Biochemist: The target is a bacterial DUF5615 domain-containing protein: MHRLRPCRHRTRHTGNDFRRRFVRFLVDRCAGRRLAESLRGSGHDVVEARTLGPDPGDRALLELAQSADRILITIDTDFGELIHLHDVPHAGLVRLPDVPAAQRIALMLGVIERHGDALDERAVVTIRGGRLRISRPPGR

The starting design is a 64-residue minibinder: QSPEEEALKELMKNPEKMREFIKAAIEEGEEEKMFELFKKAAKEEGKEEAIEEFERILKELKSQ

This is the structural model for those sequences.
């Protein structure tokens, strides 16, 4: 008698047509509180390293991010050495240049917008010297 | 084109991102420097309307 349309609730049009990504981040102390706030406002899950107690050092921070499956955002160059020379496991890294917070925010939002697939792959994304580079950990 | 230049161009097209950029600049006392940076990029792109929009948002946020 009544038309039953429950299986046609409409996931087709309520899908994420906006291509929004949900990413889990760990934001390093020097990358800034305002960046973390902006990422939260965009719907991402963000932990600020400053809220986790005293600075544990770069290796420990990278391992913590990895164990929590969070992409680490930093301006520090030392993480690249840990990953590439010392093979420290990680869940992705974005290294931003040491620029004013407004520019760091614009850059990071741009990485999410244009390189979300690299973030999904847990790549290392580096912005340095006016260039963006994406690298993946070596395969086994 | 550098990631920095691409990011500034993106602001010209996205008022929500422009507002976040300006808020961060004000909080750090860098709003004049960031405005000059944005103006240069907008002039290179022929986007004078974006300069006016930036300035409007900047004045609005500083008046709060």
């Amino acid at each position: 008698m009544h038309r039953l349309r429950p299986c046609r609730h409409r996931t087709r049009h309520t899908g994420n047509d906006f291509r929004r990504r949900f990413v889990r981040f760990l934001v390093d102390r020097c990358a800034g509180r305002r960046l973390a706030e902006s990422l939260r406002g965009s719907g991402h899950d963000v932990v600020e390293a400053r809220t986790l107690g005293p600075d544990p050092g770069d290796r420990a921070l990278l391992e913590l991010a990895q164990s929590a499956d969070r992409i680490l955002i930093t301006i520090d160059t030392d993480f690249g050495e840990l990953i590439h020379l010392h093979d420290v496991p990680h869940a992705g890294l974005v290294r931003l240049p040491d620029v004013p917070a407004a520019q760091r925010i614009a850059l990071m939002l741009g990485v999410i917008e244009r390189h979300g697939d690299a973030l999904d792959e847990r790549a290392v994304v580096t912005i340095r010297g006016g260039r963006l580079r994406i690298s993946r950990p070596p395969g086994r | 084109q550098s990631p920095e230049e691409e990011a500034l161009k993106e602001l010209m097209k996205n008022p929500e991102k422009m507002r976040e950029f300006i808020k961060a600049a004000i909080e750090e006392g860098e709003e004049e420097k960031m405005f000059e940076l944005f103006k240069k990029a907008a002039k290179e792109e022929g986007k004078e309307e974006a300069i006016e929009e930036f300035e409007r948002i900047l004045k609005e946020l500083k008046s709060q």

Where do they meet?

Structural biologist: Mainly along the target helix bearing A102, Q103, A106 and L107, which the binder's three helices cover. Nearby, binder P3 lies against target I127 and G130 to L132, while binder E27 reaches target R34. All structures and outcomes here come from computation, with no assay behind them.

Biochemist: Is the binder's E4→Q variant worth pursuing?

Structural biologist: No, it's predicted to bind far worse. E4, in the first helix, rests against target L107, and with glutamine the binder has no reliable placement. The two side chains are similar in size, so the charge may matter.

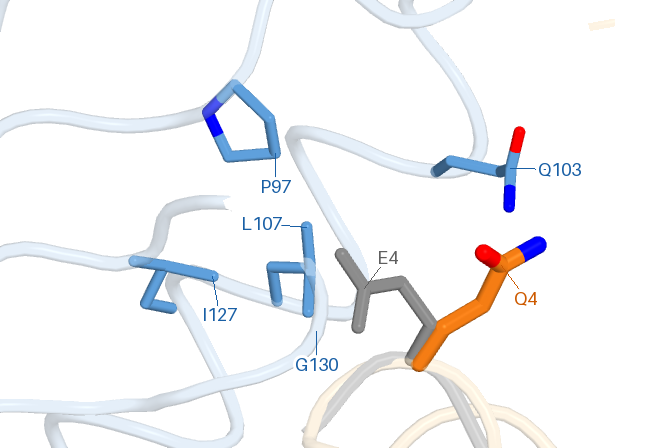
E4→Q laid onto the parent's pose, with the old side chain gray, the new one orange, and target residues including Q103 and L107 blue. Each close-up shows one of several predicted models, with close polar atoms joined by dashes; the text goes by what most predictions agree on, which may be fewer bonds.

Biochemist: Should E6→L be considered a gain-of-binding substitution?

Structural biologist: No, it loses predicted binding. Leucine leans on target R114, which glutamate only grazed, but binder M34 loses target P100. An acid may suit that arginine better.

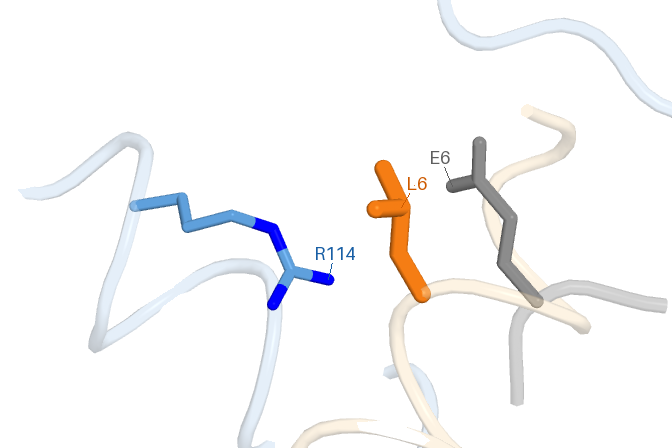
E6→L beside target R114.

Biochemist: Does the binder bind better with E28→Q?

Structural biologist: No, far worse in the prediction. E28, in the second helix, touches target A101, and the variant finds no convincing pose. That contact alone doesn't explain it, though the lost charge might.

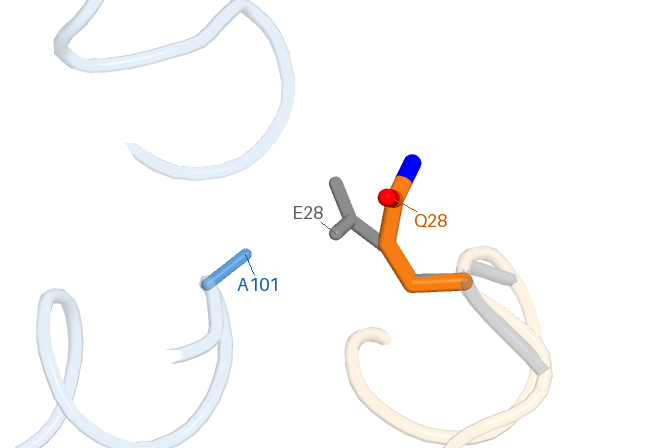
E28→Q laid onto the parent's pose, beside target A101.

Biochemist: How's binding affected by F21→Y?

Structural biologist: Very negatively, as modelled. F21 sits on target A102, Q103 and A106, and with tyrosine the docking becomes uncertain. This largely nonpolar patch probably can't accommodate the added hydroxyl.

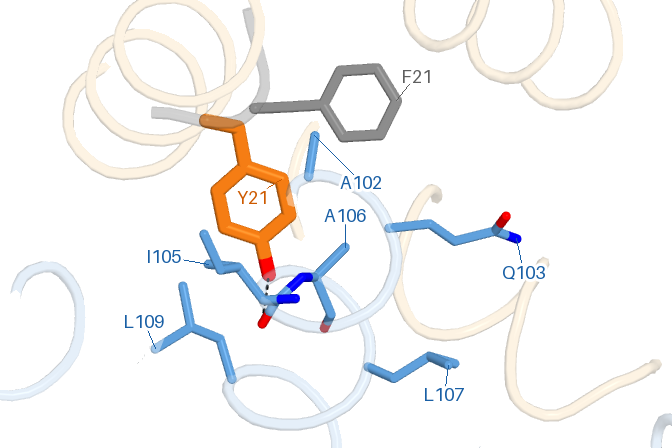
F21→Y among target A102, Q103 and A106.

Biochemist: Is E4→R worth pursuing?

Structural biologist: No, its computed binding is far worse. Arginine puts a longer, oppositely charged side chain where glutamate met target L107, and no dependable complex emerges.

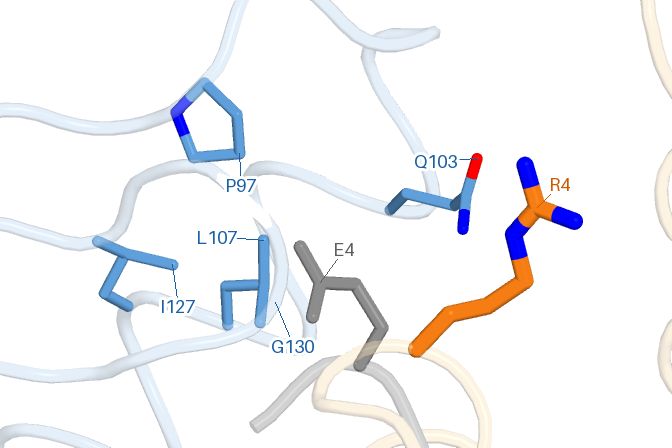
E4→R laid onto the parent's pose, near target P97, Q103 and L107.

Biochemist: Does E4→K count as a gain of binding?

Structural biologist: No, a large predicted loss, again without a trustworthy pose. All three replacements remove the negative charge, which suggests it matters, although the contact with target L107 doesn't show why.

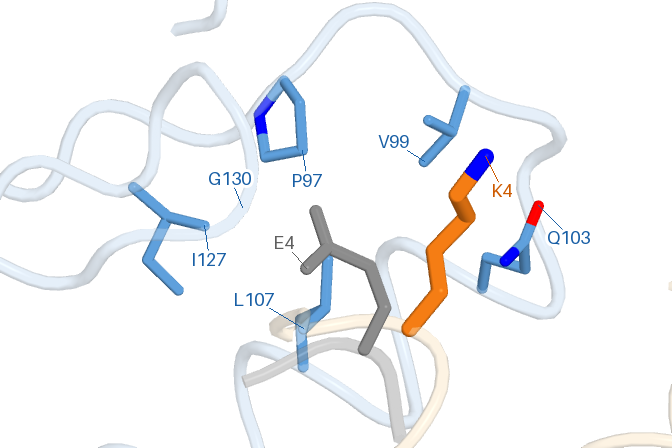
E4→K laid onto the parent's pose, near target V99, Q103 and L107.

Biochemist: Is binding better with A7→D?

Structural biologist: No, it's expected to be far worse. A7 nestles against target A106 and L107, whereas the variant can't be placed with confidence. Burying a larger, charged group against those nonpolar residues is probably costly.

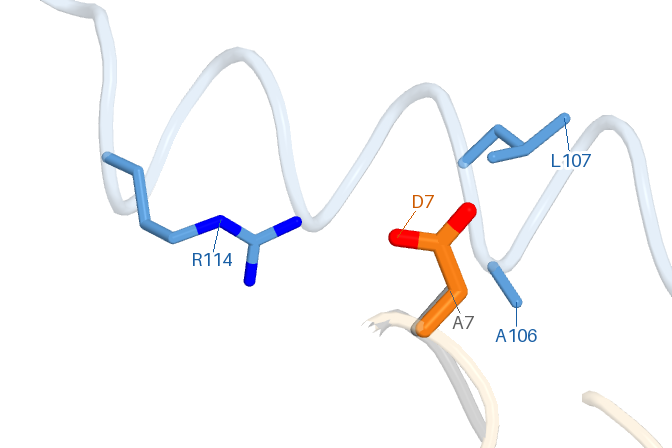
A7→D laid onto the parent's pose, near target A106, L107 and R114.

Biochemist: How's binding affected by K13→N?

Structural biologist: Positively, by prediction, so N13 joins the parent sequence. Neither residue at this first-helix position keeps a hold on the target. Binder E6 now settles against target R114, so the benefit may be indirect.

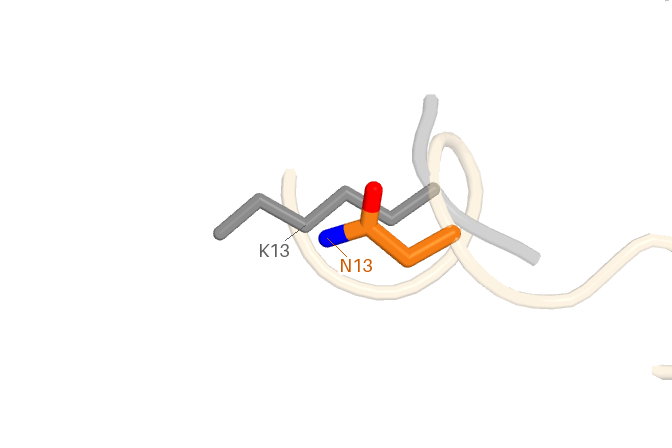
K13→N, with no target residue close enough to draw.

Biochemist: On that parent sequence, is E16→D worth pursuing?

Structural biologist: No, it's predicted to bind far worse. E16, in the second helix, has no lasting target contact, yet shortening it leaves the pose uncertain. The contacts offer no explanation; aspartate's weaker preference for helices is one possibility.

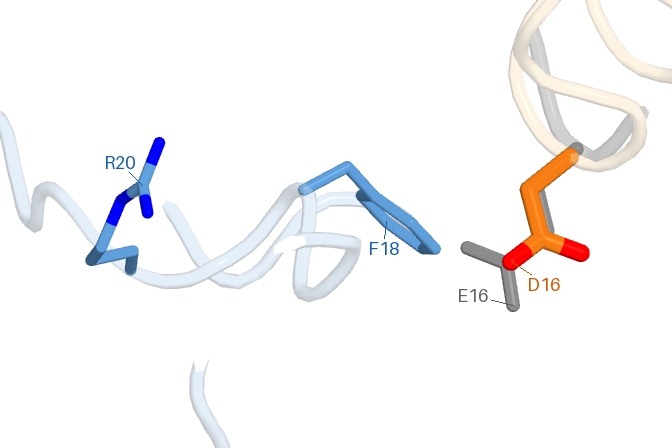
E16→D near target F18 and R20.

Biochemist: Should K23→T be considered a gain-of-binding variant?

Structural biologist: No, modelled binding falls sharply. K23 only brushes target R34, and threonine makes no consistent contact. That hardly accounts for the drop, but a beta-branched residue may unsettle the second helix.

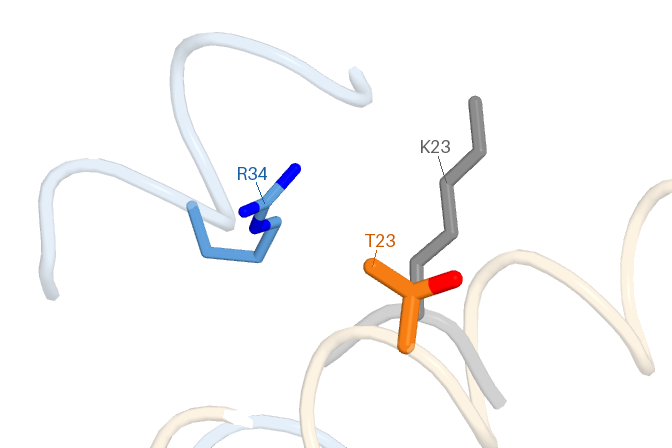
K23→T near target R34.

Biochemist: Does it bind the target better with E20→H?

Structural biologist: No, worse, as computed. E20 skims target R34, S38 and I105, while histidine rests on S38 and G41. Binder E10 also gains contact with target R114, and binder E28 a salt bridge to target R34. Added contacts needn't mean a better design, and these don't explain the loss.

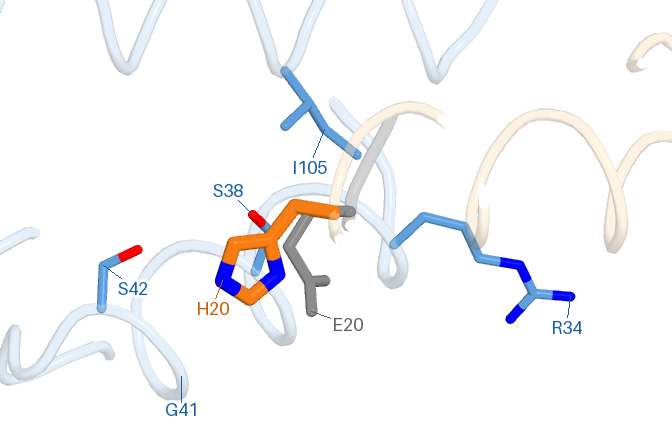
E20→H among target R34, S38, G41 and I105.

Biochemist: How's binding affected by K17→H?

Structural biologist: Very positively in the prediction, and H17 is carried forward with N13. Lysine, in the second helix, touched target L109 and formed a salt bridge with E113; histidine lies against both without the bridge. Binder E10 gains target R114 and binder E20 gains target S38, while binder F21 and M34 lose target Q103 and P100, respectively. The compact ring may let the helix seat better.

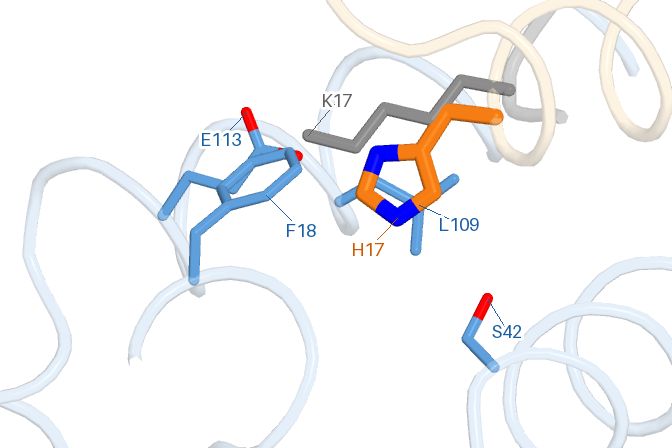
K17→H beside target L109 and E113.

Biochemist: Is E20→L worth pursuing?

Structural biologist: Yes, it's predicted to bind better, and it enters the parent sequence. Glutamate by now has a hydrogen bond to target S38; leucine gives that up but keeps the contact. A nonpolar, helix-friendly side chain may be easier to bury here than glutamate or histidine, though histidine was tried on an earlier parent.

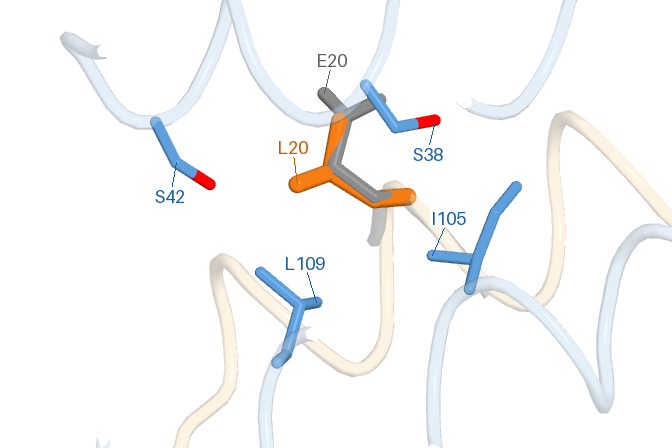
E20→L among target S38, S42, I105 and L109.

Biochemist: Is E16→A a gain-of-binding substitution?

Structural biologist: No, predicted binding is about the same, so E16 stays. Neither side chain engages the target steadily. Glutamate thus seems dispensable, and alanine's comfort in helices fits the idea that aspartate disturbed the backbone.

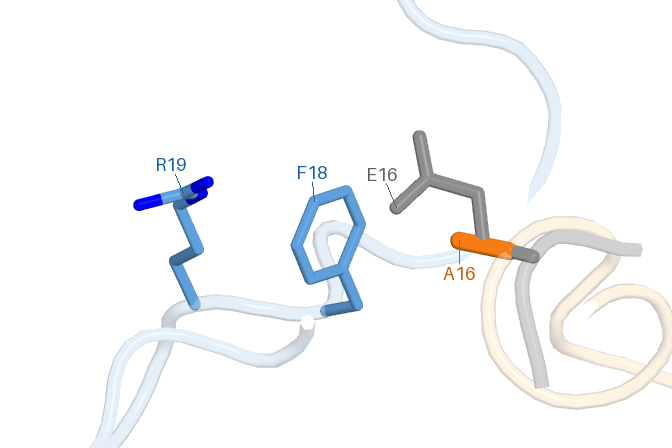
E16→A near target F18 and R19.

Biochemist: Does the binder do better with P3→Q?

Structural biologist: No, about the same as modelled, and P3 stays. Glutamine keeps proline's contacts with target I127, G130, R131 and L132, adding a hydrogen bond to R114 and a backbone-to-backbone one with G130. However, binder E6 loses the salt bridge it now has with target R114, which may cancel the gain.

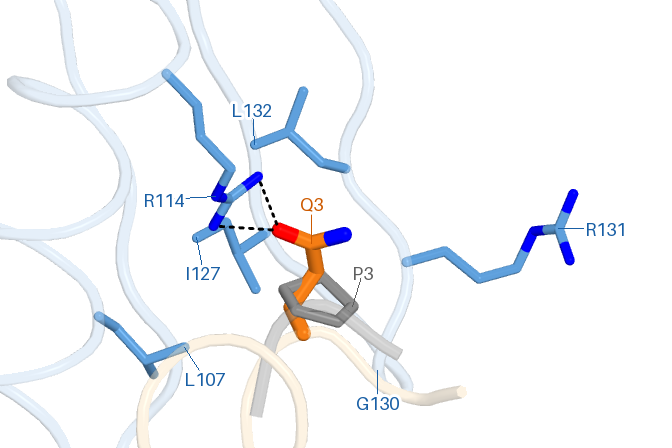
P3→Q among target R114, I127, G130, R131 and L132.

Biochemist: How's binding affected in the E28→L trial?

Structural biologist: Very negatively, by prediction. Leucine still touches target R34 and A101, but can't make the parent's salt bridge to R34. Binder L11, A24 and L37 lose target A106, A102 and Q103, respectively, although binder E30 gains a hydrogen bond to the target's A102 backbone. Together with the glutamine trial, this points to a need for negative charge.

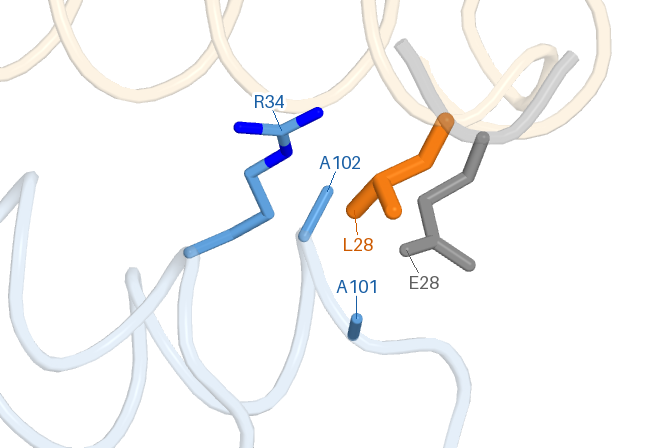
E28→L beside target R34, A101 and A102.

Biochemist: Is L11→Y worth pursuing?

Structural biologist: No, it's expected to bind far worse. L11, in the first helix, meets target A106, and tyrosine leaves no credible pose. Its ring is probably too bulky for that space.

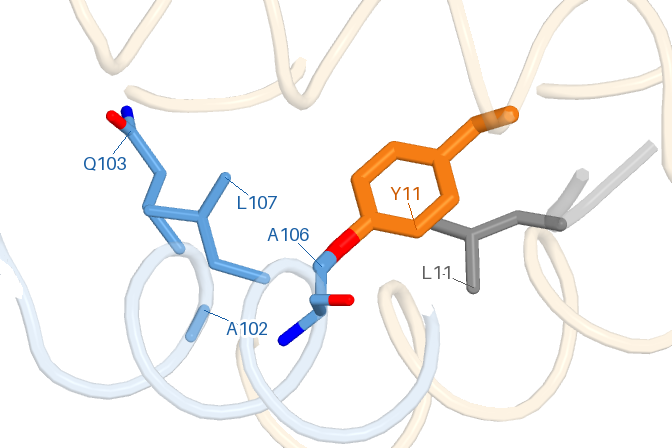
L11→Y near target A102, Q103, A106 and L107.

Biochemist: Which design comes out best overall?

Structural biologist: K13→N/K17→H/E20→L, which has a confidently modelled interface and is predicted to bind far better than the start: QSPEEEALKELMNNPEHMRLFIKAAIEEGEEEKMFELFKKAAKEEGKEEAIEEFERILKELKSQ

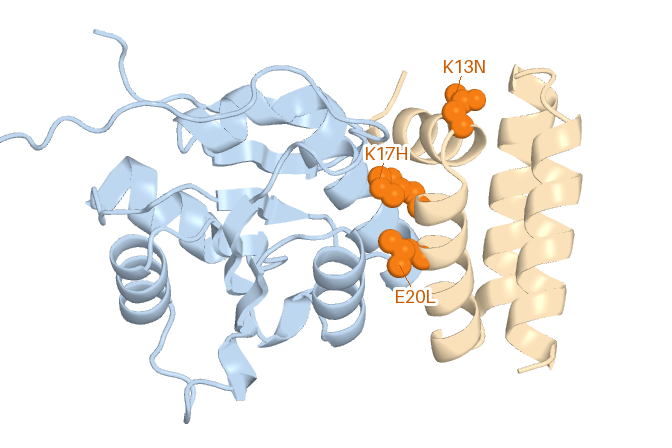
The final complex, with the target pale blue, the binder pale orange, and the K13→N/K17→H/E20→L side chains as orange spheres.

Biochemist: So what does this target want from a binder?

Structural biologist: The predictions favor a snug, nonpolar center, with binder A7, L11, F21, A24, M34 and L37 covering target A102, Q103, A106 and L107. Around it they favor acids, with binder E27 and E28 pairing with target R34, and binder E6 and E10 with target R114. They also prefer glutamate at binder position 4, histidine at 17 against target L109, leucine at 20 against target S38, and asparagine at 13, away from direct contact. Position 3 accepts proline or glutamine.

They disfavor removing the charge at binder positions 4, 6 or 28, putting aspartate at 7, or enlarging 11 or 21 to tyrosine. Histidine at 20 also fares poorly, as do aspartate at 16 and threonine at 23, where weak helix formers seem costly even with little target contact.